Target, acylphosphatase: MMQCLHAFVSGRVQGVWFRQSTVETAVAHGLNGWVRNLDDGRVELMAKGNEHGLLQLEAWLSIGPKLATVAEVKSERLENTEEFDGFVII

Starting binder, a 117-residue nanobody: EVQLVESGGGLVQPGRSLTLSCAASGFIVSSHEMGWYRQAPGKQRELVAAIEGGIANEADSVKGRFTISRDNAKNSIYLQMNSLRPEDTALYYCAAGYTDEVYRVYWGQGTQVTVSS

Co-folded model of the target and the binder:
């Protein structure tokens, strides 16, 4: 069963390799989607895949890469019919 | 063609300083997230410092001793390494994060830093 995870990550999450680490983590769990930096300092992402992969990504977002300090992850599950080709930074 | 060329490594005594340089070609360093990684013998490669835009961060293990910086005019990044310790001995790599349609990290060839008496 395929679902979408839409998440916003707050904290010291830009300039810390967060987007690149998100792509690596998402690909490792078979997920497609995108990640981007927002002008307000947050990281936003959309990921599509099976429940197990989404749970793994969501858990990782609370930790982030070694240089990051994650303050908050706001996420929701979406029924989304959009198709994604790979996992990319936008 | 994207290239990253590191320089500035060497053999130094504990407590001394080194500055590593990474000259980039084929892309503009200010428009990409750039980082320094290191790999000690028998260890996994680890991220030591990253810079994106005006934001620079260093790993806790080297904070206060290492500083990443960028010179846009020279299209280069640097790693200032102060108060070097034997455990800083490693091959140091410059890395650039890049995504067009797929995730990709470009690596330099590495420059060796050896800290010993």

The site on the target takes in a loop from Arg12 to Trp17, the following helix with Arg19 and Gln20, Asn37 on a strand, the Lys66–Leu67 loop, and the chain end from Phe87 to Ile90. Numbering is sequential along each chain and follows no antibody scheme.

All structures and effects here are a structural model's predictions, unverified by measurement. Each mutant is made from the parent sequence, meaning the best binder so far.

## Mutant 1: position 57

Asparagine 57 to tryptophan changes CDR2, the binder's second recognition loop. The starting design has no reliable placement on the target, so its contacts are unknown. Of parent and mutant, the better predicted binder is the parent. The mutant cannot be placed reliably either, leaving the result unexplained.

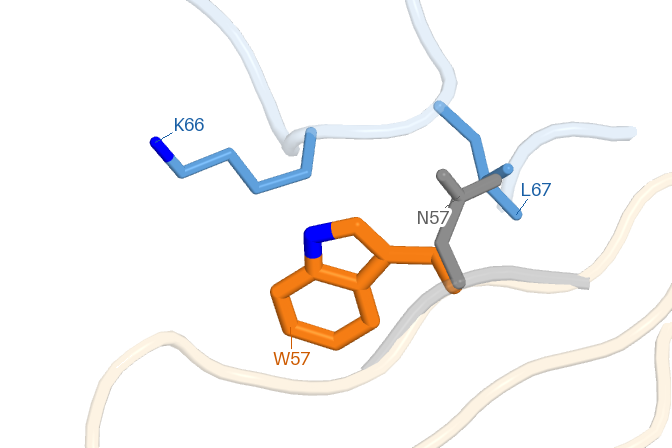
Asparagine 57 to tryptophan near target Lys66 and Leu67, with the old binder overlaid on the new pose (old side chain gray, new orange, target residues blue). Throughout, dashed lines are the polar contacts of just the one model drawn; some don't hold up in repeat predictions, and the text doesn't count them.

## Mutant 2: position 52

Glutamate 52 to lysine reverses a CDR2 charge whose partners are unknown. Modelled with the target, the mutant seems a weaker binder and is dropped. Its placement is too uncertain to show why.

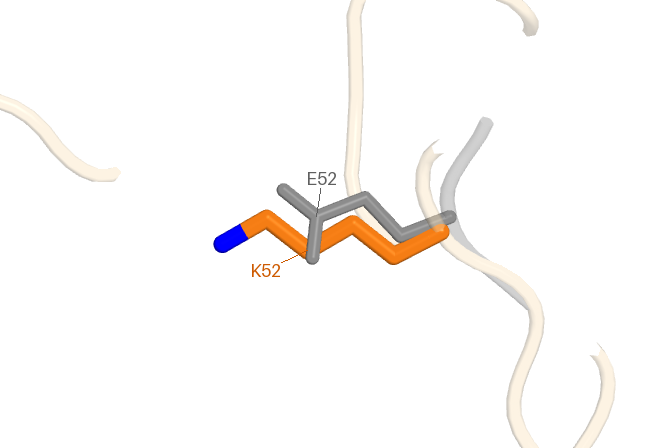
Glutamate 52 to lysine, with the old binder overlaid on the new pose and no target residue near enough to draw.

## Mutant 3: positions 97 and 99

Glycine 97 to serine and threonine 99 to isoleucine alter CDR3, still without known contacts. Predicted affinity comes out far ahead, and both mutations enter the parent sequence.

The binder now has a defined pose. Its Ser97 rests against target Trp17 and Gln20 and hydrogen bonds to the latter, while Ile99 makes no consistent contact. The serine may help seat the loop, though the paired change cannot establish that.

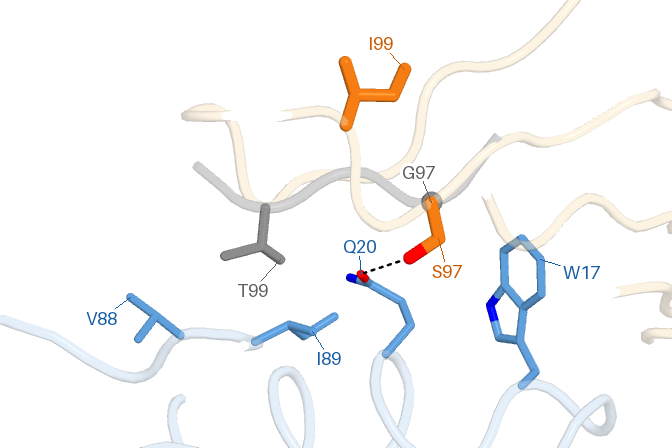
Glycine 97 to serine and threonine 99 to isoleucine, with target Trp17, Gln20, Val88 and Ile89.

## Mutant 4: position 52

Glutamate 52 to aspartate shortens a side chain that forms a salt bridge with target Arg19 and a hydrogen bond with Asn37. The mutation strengthens the predicted association and is kept.

Asp52 retains both interactions, and binder Asn57 gains a hydrogen bond to the backbone of target Gln14. The shorter acid may let CDR2 settle closer.

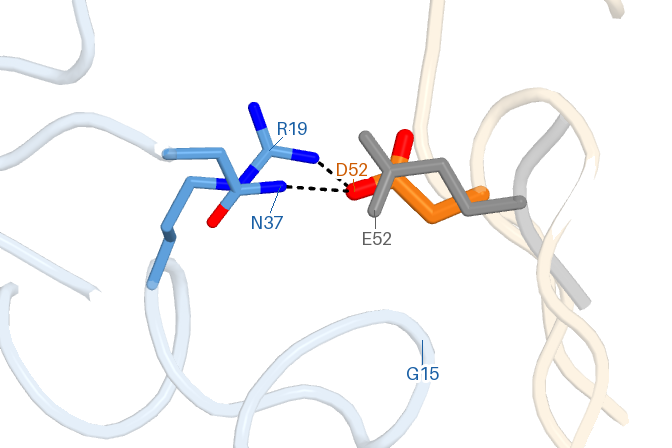
Glutamate 52 to aspartate, with target Gly15, Arg19 and Asn37.

## Mutant 5: positions 57 and 98

Asparagine 57 to histidine comes with tyrosine 98 to proline. Asn57 lies against target Arg12 and Val16 and hydrogen bonds to the Gln14 and Gly15 backbone; Tyr98, in CDR3, leans on target Ile89. The pair strongly disfavors predicted binding and is dropped.

No reliable pose remains. Histidine may miss the backbone bonds, proline may distort CDR3, or both.

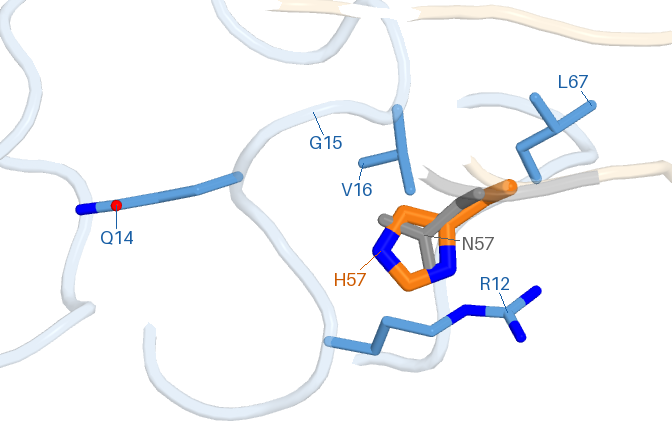
Asparagine 57 to histidine, with target Arg12, Gln14, Gly15 and Val16.

## Mutant 6: position 58

Glutamate 58 to tyrosine replaces a CDR2 residue that only grazes target Arg12 and Leu67. Of the two sequences, the parent remains the better predicted binder.

Tyr58 is just as peripheral. Binder Asn57 and the Tyr103 backbone gain hydrogen bonds to target Arg12 and Gln20, respectively, but binder Ala50 and Ile55 lose their packing along target Gln14 to Val16. That close fit may matter more than the added bonds.

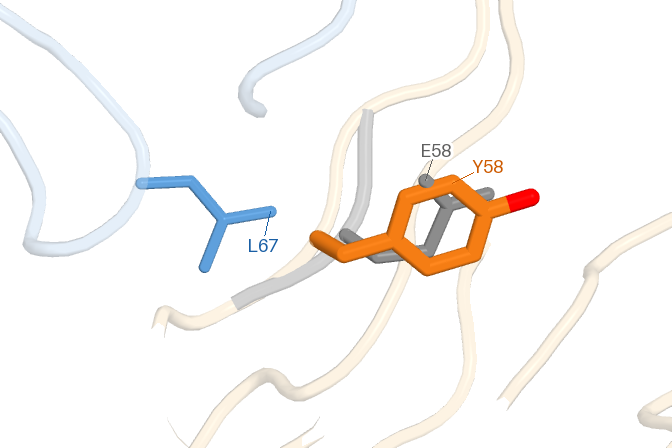
Glutamate 58 to tyrosine, with target Leu67.

## Mutant 7: positions 97 and 105

Serine 97 to glycine and valine 105 to tyrosine replace CDR3 residues that both contact target Trp17 and Gln20. In the modelled complex, the mutant seems a much weaker binder, so the parent stays.

Gly97 loses the hydrogen bond to target Gln20 and most of its packing. Tyr105 keeps the valine's partners and hydrogen bonds to target Trp17 and Glu24, while binder Tyr103 reaches target Val23. The missing serine or the added bulk could each outweigh these gains.

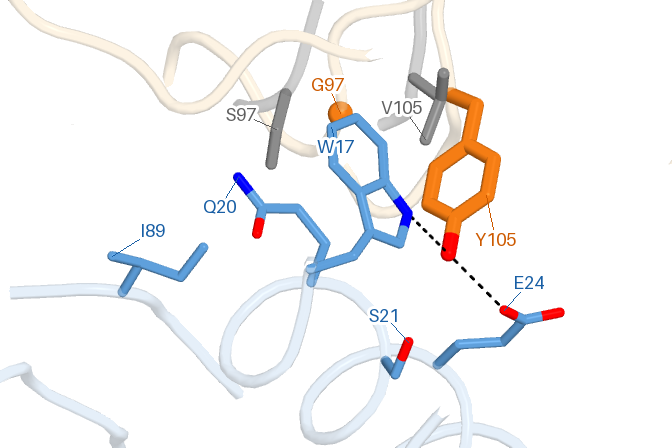
Serine 97 to glycine and valine 105 to tyrosine, with target Trp17, Gln20 and Glu24.

## Mutant 8: position 33

Glutamate 33 to valine changes CDR1. The glutamate hydrogen bonds to the backbone of target Val16 and Trp17, lies against Trp17, and forms a salt bridge with Arg19. Computed affinity falls far behind the parent's, and the mutation is dropped.

The pose becomes uncertain, probably because a short, nonpolar side chain can supply neither the hydrogen bonds nor the charge.

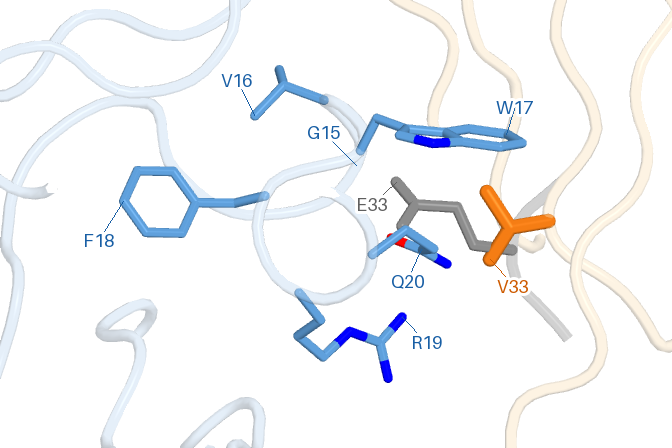
Glutamate 33 to valine, with target Val16, Trp17 and Arg19.

## Mutant 9: position 50

Alanine 50 to tyrosine enlarges a CDR2 residue that sits against target Val16. The mutation greatly weakens the predicted association, so alanine stays. The binder has no dependable placement, suggesting that a ring cannot fit where the methyl group does.

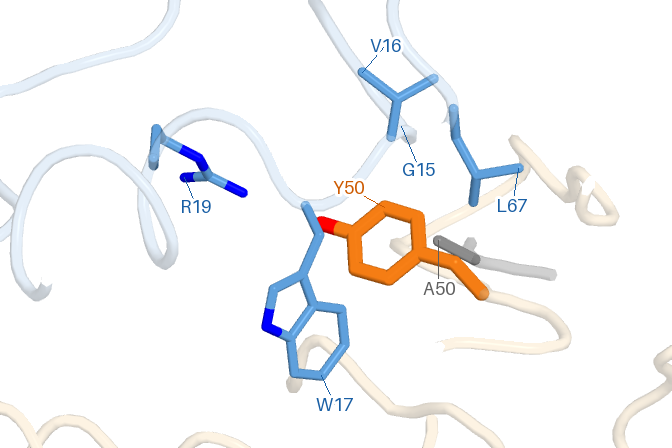
Alanine 50 to tyrosine, with target Gly15, Val16 and Trp17.

## Mutant 10: position 52

Aspartate 52 to serine replaces the acid that engages target Arg19 and Asn37. The mutation disfavors predicted binding and is dropped.

Ser52 hydrogen bonds to target Arg19, but the salt bridge and the Asn37 bond are gone. A neutral hydroxyl appears to be an incomplete substitute for a carboxylate.

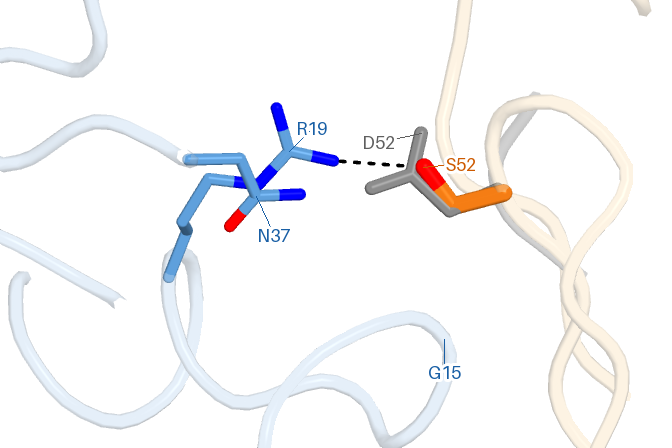
Aspartate 52 to serine, with target Gly15, Arg19 and Asn37.

## Mutant 11: position 52

Aspartate 52 to isoleucine puts a hydrocarbon in place of the same partner of target Arg19 and Asn37. Between parent and mutant, the prediction favors the parent.

Ile52 only brushes target Gly15, Arg19 and Asn37. Together with the serine and lysine results, this suggests a preference for negative charge here.

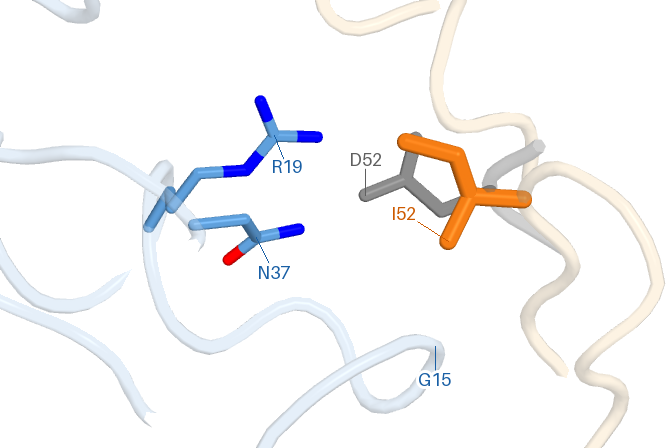
Aspartate 52 to isoleucine, with target Gly15, Arg19 and Asn37.

## Mutant 12: position 50

Alanine 50 to tryptophan exchanges the methyl group against target Val16 for a double ring. As modelled, the mutant seems a far weaker binder and is dropped. The pose is unresolved, as with tyrosine, which again points to limited room.

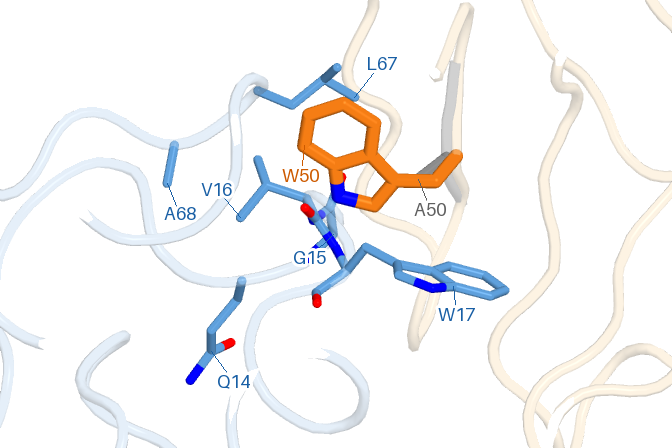
Alanine 50 to tryptophan, overlaid on the parent's pose, with target Gly15, Val16, Trp17 and Leu67.

## Mutant 13: position 103

Tyrosine 103 to glycine removes a CDR3 ring that rests on target Val88. Predicted affinity comes out ahead, and the mutant becomes the parent sequence.

Gly103 makes only glancing contact with target Gln20, so the contacts do not explain the gain. Glycine may allow a more comfortable loop shape.

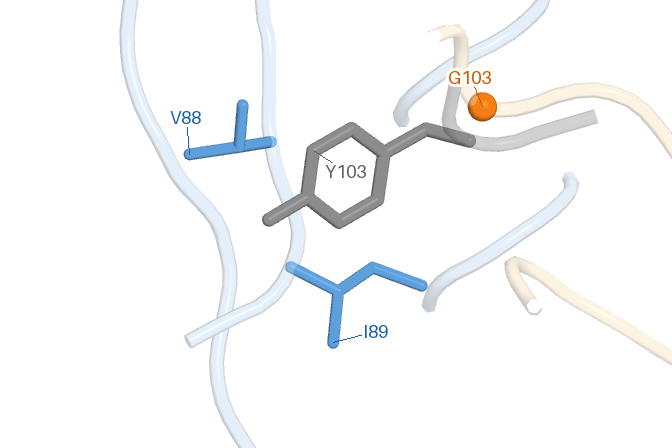
Tyrosine 103 to glycine, with target Val88 and Ile89.

## Mutant 14: position 34

Methionine 34 to tyrosine alters a CDR1 residue that scarcely reaches target Trp17. The mutation weakens the computed association and is dropped.

Tyr34 makes the same faint contact, while binder Tyr98 loses its packing against target Val88. Position 34 usually faces the nanobody core, so a ring there may shift nearby loops.

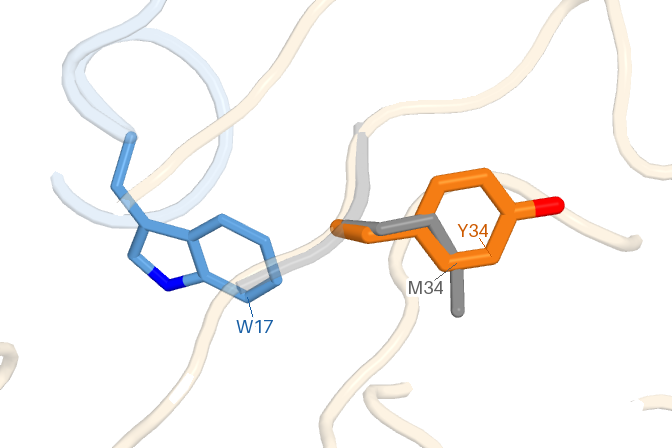
Methionine 34 to tyrosine, with target Trp17.

## Mutant 15: positions 95 and 96

Alanine 95 to proline and alanine 96 to tyrosine change the base of CDR3. Ala95 sits against target Trp17, which Ala96 only skims. Together they heavily disfavor predicted binding, and neither is kept.

The binder can no longer be placed with confidence. Backbone strain from proline or crowding from tyrosine could be responsible.

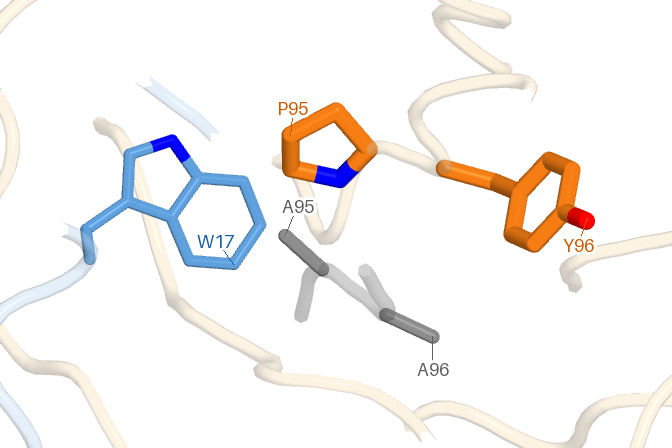
Alanine 95 to proline and alanine 96 to tyrosine, with target Trp17.

## Mutant 16: position 97

Serine 97 to proline replaces a residue that contacts target Trp17 and Gln20 and hydrogen bonds to the latter. The parent remains the better predicted binder by a wide margin.

Pro97 keeps the packing without the hydrogen bond. Binder Tyr98 also loses its packing with target Val88 and Ile89, and binder Val105 with target Trp17. Proline probably both removes a polar anchor and reshapes CDR3.

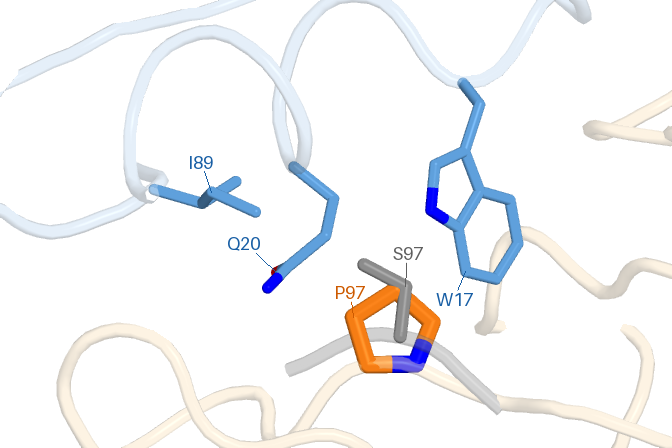
Serine 97 to proline, with target Trp17, Gln20 and Ile89.

## Mutant 17: position 105

Valine 105 to leucine lengthens a side chain lying against target Trp17 and Gln20. Modelled in complex, the mutant appears to bind much more weakly, so valine stays.

Leu105 has the same partners, but packing is lost between binder Asn57 and target Arg12, and between binder Tyr98 and target Val88. Extra bulk may tilt the binder, a reading that also fits the earlier tyrosine at 105.

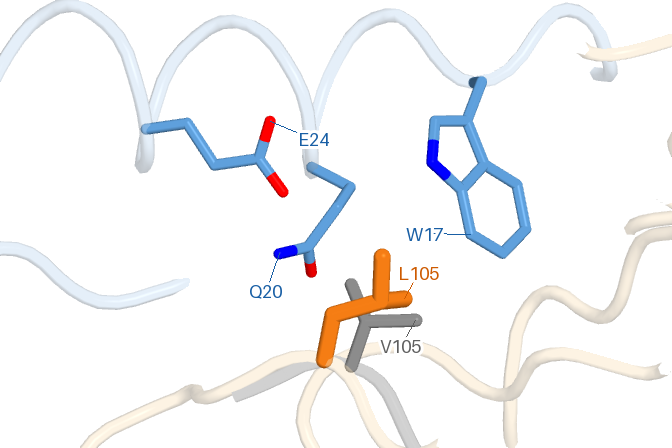
Valine 105 to leucine, with target Trp17, Gln20 and Glu24.

## Mutant 18: positions 98 and 101

Tyrosine 98 to leucine accompanies glutamate 101 to aspartate in CDR3. Tyr98 rests on target Val88 and Ile89, while Glu101 has no lasting contact. Computed affinity comes out ahead, and both mutations are kept.

Leu98 and Asp101 touch this strand only lightly. However, binder Ile99 now packs against target Ile89 and Ile90, and binder Asp100 forms a backbone-to-backbone hydrogen bond with target Ile89. The loop seems to settle along the target's last strand, though neither mutation can be credited alone.

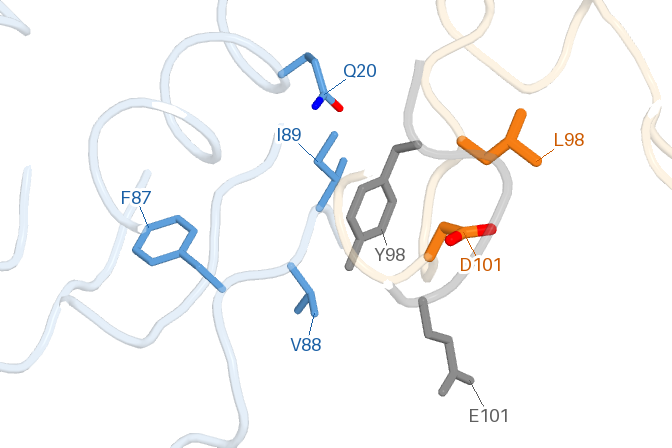
Tyrosine 98 to leucine and glutamate 101 to aspartate, with target Phe87, Val88 and Ile89.

## Mutant 19: position 33

Glutamate 33 to tryptophan replaces the acid that engages target Arg19 and the backbone of Val16 and Trp17. The mutation sharply weakens the predicted association and is dropped.

No trustworthy pose emerges. Small and large hydrophobic replacements fare alike here, which suggests that the carboxylate is what matters.

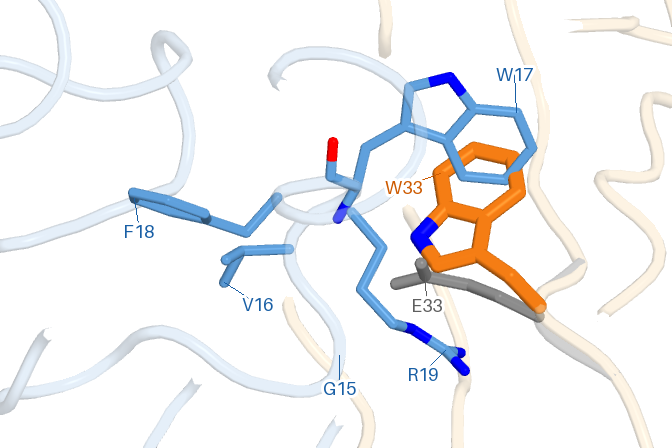
Glutamate 33 to tryptophan, overlaid on the parent's pose, with target Val16, Trp17 and Arg19.

## The best design

Mutant 18 is the best overall, with predicted binding far better than the start and a confidently modelled interface. It carries Asp52, Ser97, Leu98, Ile99, Asp101 and Gly103 as its new residues.

Final binder: EVQLVESGGGLVQPGRSLTLSCAASGFIVSSHEMGWYRQAPGKQRELVAAIDGGIANEADSVKGRFTISRDNAKNSIYLQMNSLRPEDTALYYCAASLIDDVGRVYWGQGTQVTVSS

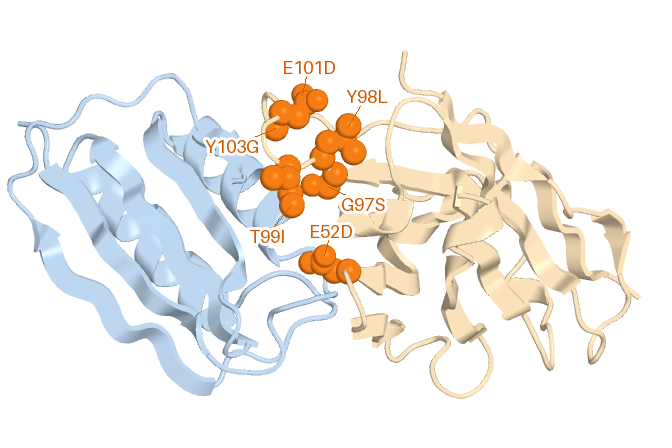
The whole final complex, with the target pale blue, the binder pale orange, and side chains that differ from the start as orange spheres.

## What this target wants

The predictions favor two binder acids around target Arg19: glutamate at 33, which also bonds to the target's loop backbone, and aspartate at 52, which also reaches target Asn37. Nearby, they favor a small alanine at 50 against target Val16. Binder Ile55 and Asn57 line the same target loop, with the asparagine bonding to its backbone.

Around target Trp17 and Gln20, the favored CDR3 residues are compact: Ala95, a hydrogen-bonding Ser97, and Val105. Binder framework residues Tyr37 and Leu47 also contact the tryptophan, and binder Glu46 pairs with target Lys66, although no mutant tests these three.

Along the target's last strand, the best model uses hydrophobic packing from binder Ile99 and a backbone bond from Asp100. Glycine is favored over tyrosine at binder position 103, where the backbone ends up bonded to target Gln20.

The predictions argue against removing either acid, adding bulk at 34, 50 or 105, and placing tyrosine at 58 or proline at 97. Extra hydrogen bonds alone do not ensure better predicted binding, so each mutation is best judged by its effect on the whole interface.